User: My target is a CBS domain-containing protein from Chloroflexota, possibly just one domain of it.

Target sequence: MKIKDCMKRNVYTVTPATSIAEAAKIFSEKHVGSLPVVNSQGKLVGMVQLRNLLEFVLPDFLKLLDDFDFVPDFGAIEQRVPSAEVLSRSVESIMGSPVSVSAESGLLRAFSLLHQHQIHDLSVVDGQGVLIGIVSRVDIGAAFLSGWNVTQGG

Starting nanobody: QVQLVESGGGLVQPGGSLRLSCAASGFTSNDVIMGWYRQAPGKQRELVARFFSDGSTYYADSVKGRFTISGDNAKNTVYLQMNSLKPEDTAVYYCNAIEYPGSGVRLMTDYWGQGTQVTVSS

Here is the predicted structure of the unmutated complex.
């Protein structure tokens, strides 16, 4: 079984010029944890993770987490909206490295990349670097477990 | 619903020419990458040529100088002009499209045609 057998072929993407506000809307509305960043030729040039977006936009909030383990909420901080200037910045300014795999990759190689980079999703690219899919840790894990024949009793 | 309809395949002698067409309908955006793949018997499907939305192109090394991809954005159609055909070009040729609808945030979707047979033999 290969990545092509368990990857999703419908993928929410952004461009380098997509604003932080636009990316945040998709994270909120589509319940995805990662957004591949593609250029005008459909080539993968980066990844935006929800965690990285939050760390960039709310750095003071993240520093407070270590000091307030017992606080149920942070009051006014939770109501804070980033400035219009911050929200208008492009995802290119905050995107991470474009960690990817081939559709022909084995499941365990892809799983090791997820573990090594401490990420939950991999972009799947073809030989020209064009984005053709996305695969999650759950997608890979479920496909790997299906080979244990636990579903034959049905 | 996106549909890709291929035409232009057939039997041709070595050194001959064919022109493949792929007519697409149902796209919701202008950001579409169209291209051609081929699959010979017993081989994996391989990328042959690609036509990007900005008009730029890509060709596999095995077809450079012999094949030309072109597009008609007004009709959502791409063409593959295949000249100096060789027996090793014998394959089923598939049209492929990757749509990136909308600006900003896009839902990327991958589409395939049914394939058209190209046979090069004496």
């Amino acid at each position: 079984m290969k990545i092509k057998d368990c990857m999703k072929r419908n993928v929410y993407t952004v461009t380098p010029a997509t604003s932080i506000a636009e990316a945040a809307k998709i994270f909120s509305e589509k319940h995805v944890g990662s957004l591949p960043v593609v250029n005008s030729q459909g080539k993968l040039v980066g990844m935006v993770q929800l965690r990285n977006l939050l760390e960039f936009v709310l750095p003071d909030f993240l520093k407070l987490l270590d000091d307030f383990d017992f606080v149920p909420d942070f009051g006014a901080i939770e109501q804070r909206v980033p400035s219009a200037e911050v929200l208008s910045r492009s995802v290119e300014s905050i995107m991470g490295s474009p960690v990817s795999v081939s559709a022909e990759s084995g499941l365990l190689r892809a799983f090791s990349l997820l573990h090594q980079h401490q990420i939950h999703d991999l972009s799947v690219v073809d030989g020209q670097g064009v984005l053709i899919g996305i695969v999650s840790r759950v997608d890979i894990g479920a496909a790997f477990l299906s080979g244990w024949n636990v579903t034959q009793g049905g | 619903q996106v549909q890709l309809v291929e035409s232009g395949g057939g039997l041709v002698q070595p050194g001959g020419s064919l022109r493949l067409s792929c007519a697409a309908s149902g796209f919701t955006s202008n950001d579409v990458i169209m291209g051609w793949y081929r699959q010979a018997p017993g081989k994996q499907r391989e990328l042959v040529a690609r036509f990007f939305s900005d008009g730029s192109t890509y060709y596999a090394d095995s077809v450079k100088g012999r094949f030309t991809i072109s597009g008609d954005n007004a009709k959502n159609t791409v063409y593959l002009q295949m000249n100096s055909l060789k027996p090793e070009d014998t394959a089923v040729y598939y049209c492929n499209a990757i749509e990136y609808p909308g600006s900003g945030v896009r839902l990327m979707t991958d589409y395939w045609g049914q394939g058209t047979q190209v046979t090069v033999s004496s």

How does this design sit on the target?

Advisor: All structures and effects here come from computation, not from experiment. Numbering is sequential along each chain, not an antibody scheme.

The binder's CDR3 runs along a target strand, with the backbones of R106 and M108 hydrogen-bonded to target T13 and V11. Around that pairing, binder Y100, V105, L107 and M108 rest against the target, while D110 forms a salt bridge with target R9. In CDR2, R50 pairs with target D126, and F52, S56 and Y58 meet target Q41 and Q128.

User: Each step changes the best design so far, the parent. Binder R50 has that salt bridge and touches target V130, while F52 lies against target Q41. Should R50Q with F52M go into affinity maturation?

Advisor: No, the pair seems to undermine predicted binding severely, and the complex cannot be modelled reliably. Losing either the charge or the aromatic ring could be responsible.

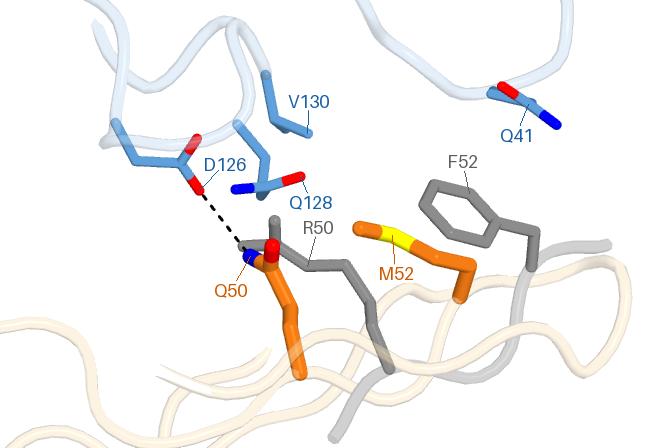
R50Q and F52M, with old side chains gray, new ones orange, and target Q41, D126, Q128 and V130 blue. In every panel, a dashed line is a polar contact in that particular model; the discussion ignores those that don't recur across predictions.

User: Binder I33, in CDR1, only grazes target Q41, G42 and V130. Verdict on I33F?

Advisor: Detrimental, by prediction, with no dependable binding pose. There may be too little room for a rigid ring here.

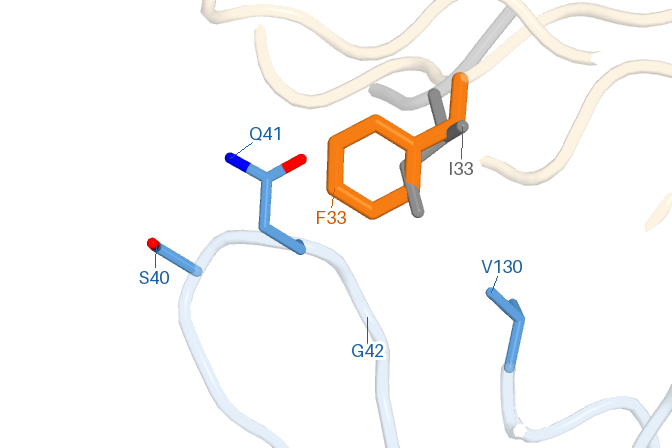
I33F beside target S40, Q41, G42 and V130.

User: Binder P101 makes no consistent target contact, and V105 leans on target I26. Is P101V with V105H affinity-enhancing, reducing or neutral?

Advisor: Strongly enhancing in the prediction, so this becomes the parent. V101 still has no regular contact, and H105 still meets I26. Elsewhere, binder Y37 gains a hydrogen bond to target D126, binder Q44 reaches target E104, and binder D110 pairs its backbone with target R9. Binder Y100 loses its hydrogen bond to the target's G42 backbone. The binder may settle differently, but this step cannot separate the two changes.

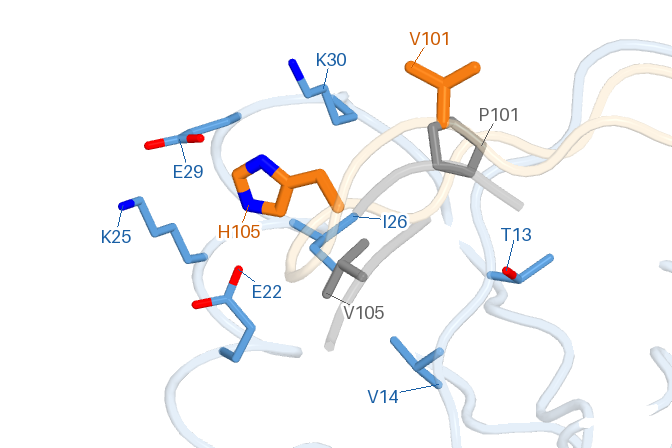
P101V and V105H, with target T13, V14, E22 and I26.

User: Binder Y100 rests on target V38 and G42. After Y100W, does binding go down?

Advisor: Yes, predicted binding falls steeply. Tryptophan keeps G42 but loses V38, suggesting that its larger ring fits this spot poorly.

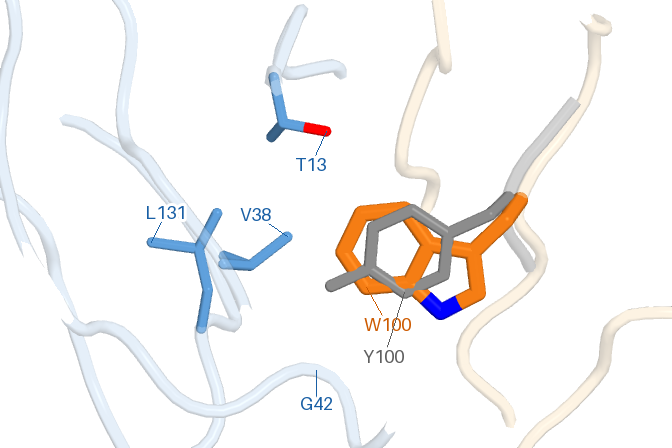
Y100W with target T13, V38, G42 and L131.

User: Should Y100N, replacing that same ring over V38 and G42, go forward?

Advisor: No, it is expected to weaken binding greatly, and no trustworthy pose emerges. A short polar side chain probably cannot cover the surface that tyrosine does.

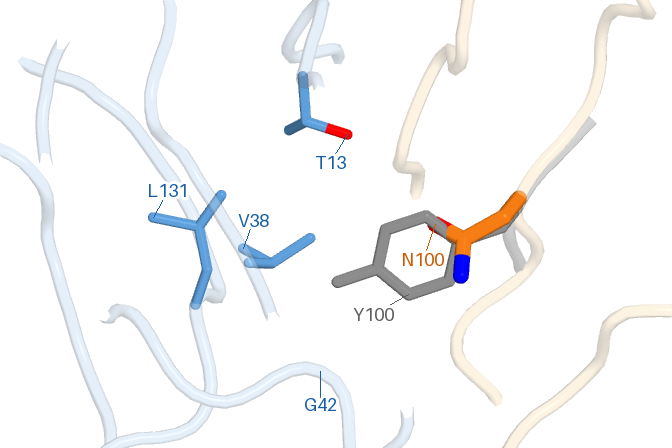
Y100N with target T13, V38, G42 and L131.

User: Binder G104 just brushes target I26. Verdict on G104E?

Advisor: Neutral in the model, so the parent stays. The glutamate forms a salt bridge with target K25 but also approaches the negatively charged target E22. Attraction and repulsion may cancel.

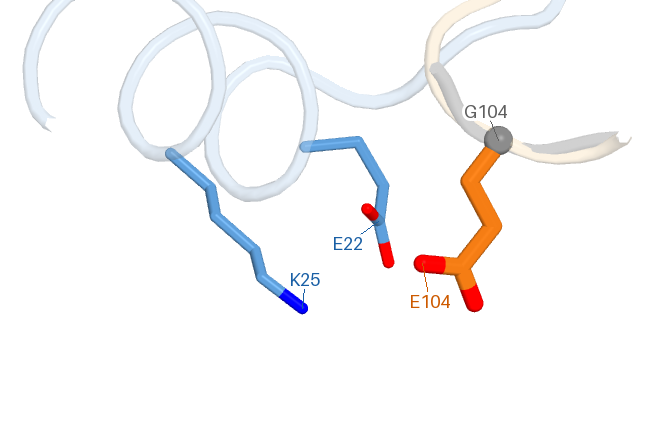
G104E near target E22 and K25.

User: Binder L107 lies along target N10, V11 and Y12, and Y100 covers V38 and G42. How would you categorise Y100M with L107F?

Advisor: As sharply affinity-reducing, by prediction, with the binder's placement uncertain. Given the earlier substitutions, losing the tyrosine could be enough, so this says little about L107F alone.

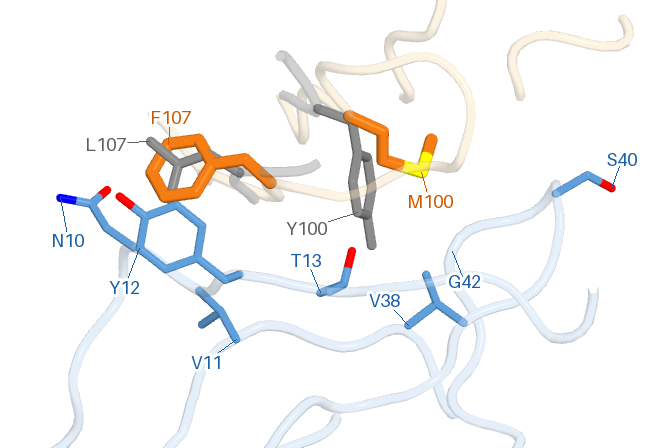
Y100M and L107F with target N10, V11, Y12, V38 and G42.

User: Binder S56 hydrogen-bonds to target Q41. If S56H is combined with Y100V, over V38 and G42, does binding drop?

Advisor: Yes, the computed drop is large, and the model finds no convincing arrangement. Valine is probably too short to replace the ring, though histidine might also disturb the Q41 contact.

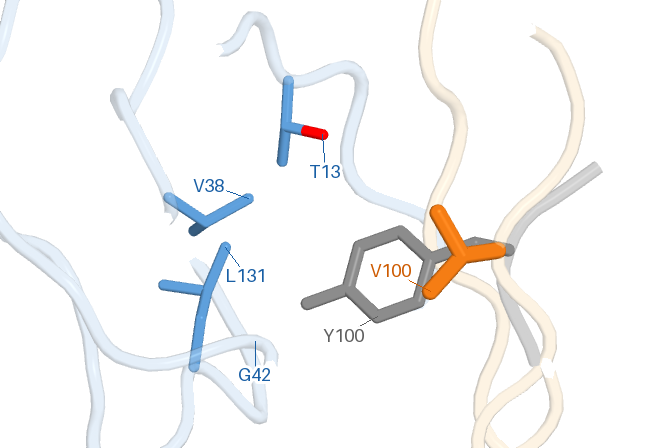
Y100V with target T13, V38, G42 and L131.

User: Binder F52 sits against target Q41. Is F52L worth taking forward?

Advisor: No, it seems to undermine modelled binding. Leucine only skims target Q41, K43 and V130, and binder S56 loses its hydrogen bond to Q41. The flat ring probably supports that glutamine better than a branched chain can.

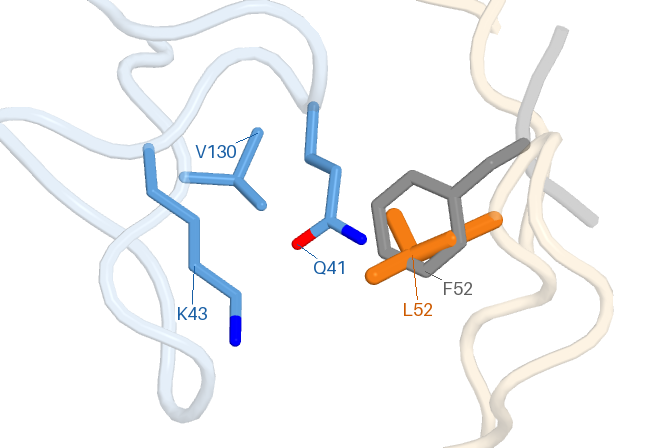
F52L with target Q41, K43 and V130.

User: Binder R50 pairs with target D126 and touches V130. Verdict on R50L?

Advisor: Highly detrimental in the prediction, leaving no credible pose. Leucine keeps some hydrophobic character but cannot pair with an aspartate, which points to the salt bridge as an anchor.

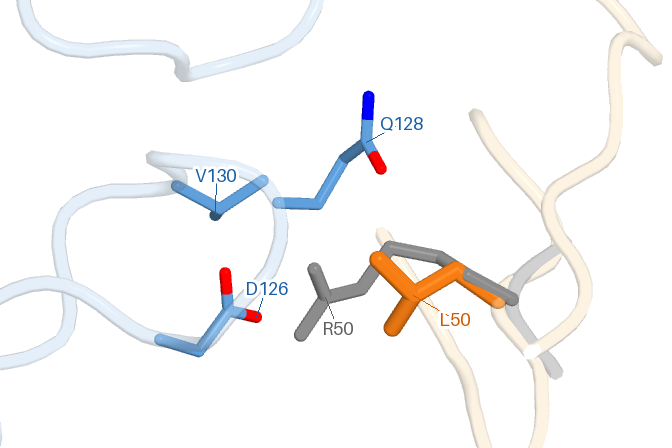
R50L with target D126, Q128 and V130.

User: Binder H105 contacts target I26. Which category does the reversion H105V fall into?

Advisor: Predicted to be affinity-enhancing, and it becomes the parent. Valine touches target V14 and E22 as well as I26, so a compact nonpolar group seems to nestle better against this helix. Binder G104 gains a backbone hydrogen bond to target T18, while binder Y100 and D110 settle against target T13 and R9, respectively.

Only P101V now differs from the start, so it earns the credit for the earlier gain. Its own contacts don't explain why, though removing proline may let the loop reshape.

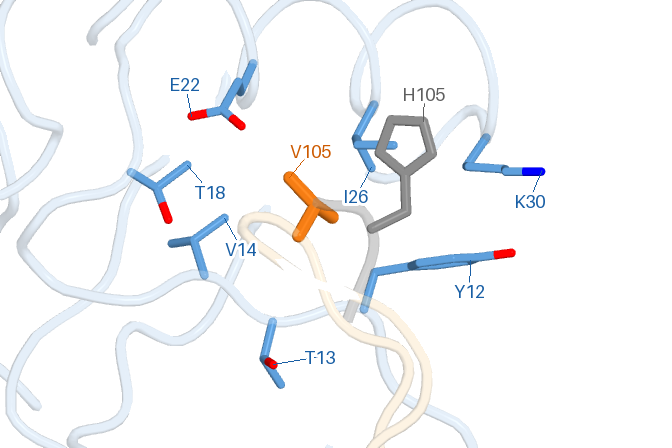
H105V with target V14, T18, E22 and I26.

User: Binder Y100 now touches target T13, V38 and G42. Does Y100F lower binding?

Advisor: Yes, predicted binding goes down. Phenylalanine keeps V38 and G42 but loses T13. Tyrosine's hydroxyl may supply the extra reach, since it makes no evident hydrogen bond to the target in this parent.

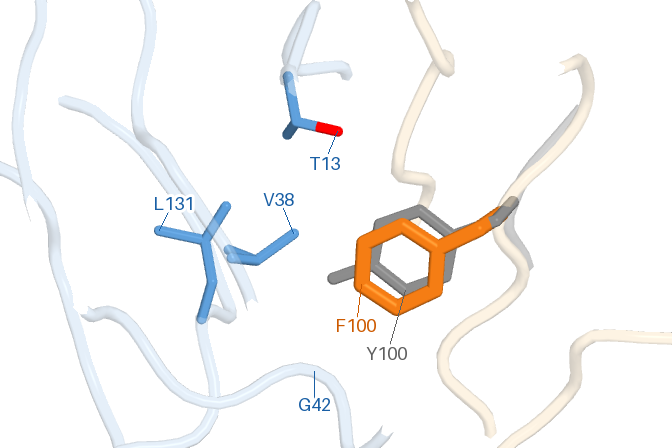
Y100F with target T13, V38, G42 and L131.

User: Binder I33 lightly touches target Q41 and G42, and V105 sits against target V14, E22 and I26. Should I33S with V105I be kept?

Advisor: No, the pair is expected to weaken binding. S33 makes no lasting contact, and I105 retains only I26. Binder R50 loses target V130, and binder G104 loses its bond to target T18. Isoleucine may be too long to seat well, but the serine could share the blame.

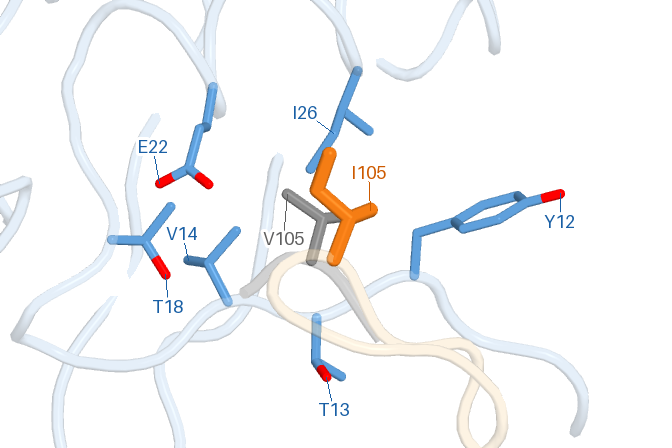
V105I with target V14, T18, E22 and I26.

User: Binder R106 bonds to target T13 through its backbone, and L107 covers target N10, V11 and Y12. Verdict on R106S with L107T?

Advisor: Detrimental, as modelled. S106 preserves the backbone bonds, but T107 hardly reaches its three neighbours, and binder Y58 loses a hydrogen bond to target Q128. Lost leucine packing is a plausible cause, although neither change is isolated.

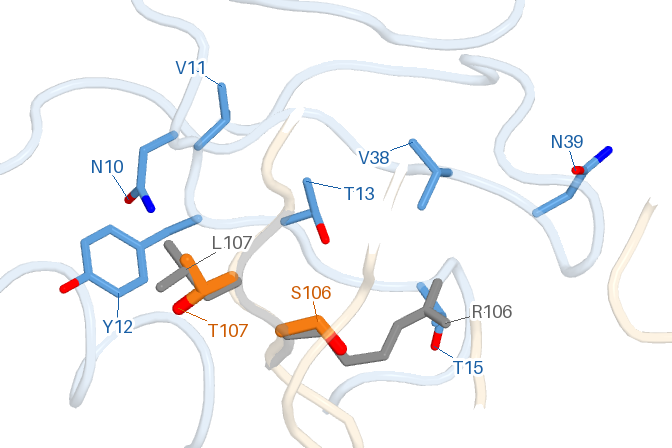
R106S and L107T along target N10, V11, Y12 and T13.

User: Binder D110 touches target R9 and I132, holding R9 by both a backbone bond and a salt bridge. How do you classify D110N?

Advisor: As affinity-enhancing in the prediction, making it the new parent. The salt bridge goes, but the backbone bond and packing remain, and asparagine adds a hydrogen bond to the I132 backbone. That bond may help, or an uncharged side chain may simply be easier to bury here.

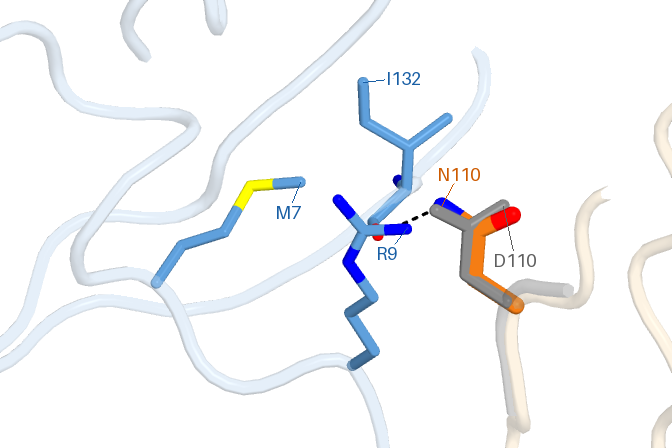
D110N with target M7, R9 and I132.

User: Binder N110 touches target R9 and I132 and bonds to both backbones. After N110M, does binding go down?

Advisor: No, predicted binding stays about level, and the parent keeps asparagine. Methionine retains the packing and the R9 backbone bond without the hydrogen bond to I132. That bond therefore looks dispensable, and being uncharged may be the advantage both have over aspartate.

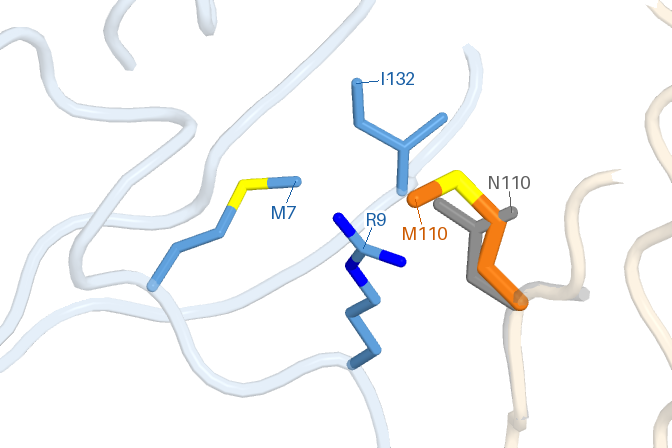
N110M with target M7, R9 and I132.

User: Binder R50 pairs with target D126, while M108 bonds to the target's V11 backbone and nestles among V11, L131 and I132. Should R50L with M108F go forward?

Advisor: No, computed binding is far weaker, and no pose is well supported. R50L was already very damaging alone, so M108F cannot be judged from this.

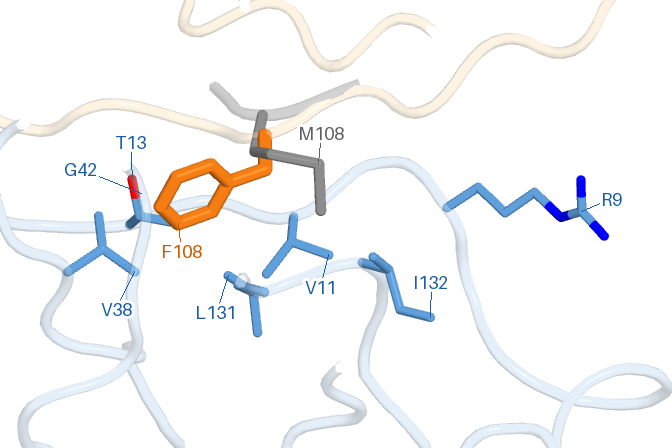
M108F, with the variant overlaid on the earlier design's pose, near target V11, L131 and I132.

User: Which design is best overall?

Advisor: The one carrying P101V and D110N. It has a confidently modelled interface and is predicted to bind far better than the start.

Final sequence: QVQLVESGGGLVQPGGSLRLSCAASGFTSNDVIMGWYRQAPGKQRELVARFFSDGSTYYADSVKGRFTISGDNAKNTVYLQMNSLKPEDTAVYYCNAIEYVGSGVRLMTNYWGQGTQVTVSS

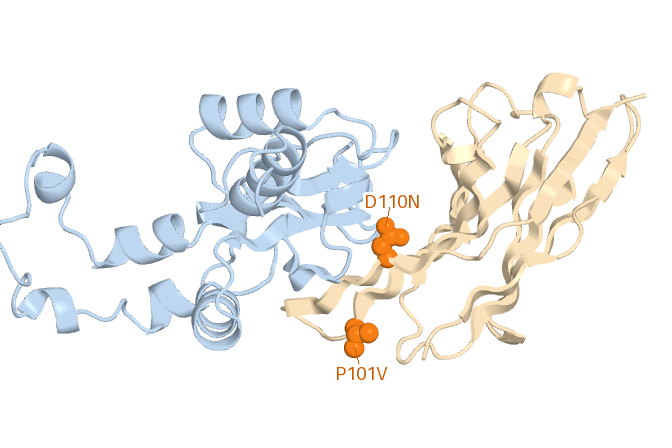
The whole final complex, with the target pale blue, the binder pale orange, and side chains that differ from the start as orange spheres.

User: What does this target want from a binder?

Advisor: The predictions favor a CDR3 whose backbone pairs with target R9, V11 and T13, flanked by well-fitted side chains. Binder position 100 prefers tyrosine over target T13, V38 and G42, and even phenylalanine falls short. Position 105 suits a compact valine against target V14, E22 and I26, and position 101 does better with valine than proline. Position 110 favors an uncharged residue, asparagine or methionine, despite the nearby target arginine. L107 and M108 pack along the strand in the best model, though neither is tested alone.

In CDR2, the predictions favor arginine at 50 to pair with target D126, and an aromatic ring at 52 against target Q41. They argue against removing either, replacing Y100, or putting a bulky ring at 33. An added charge at 104 brings no expected gain where the target presents both a lysine and a glutamate.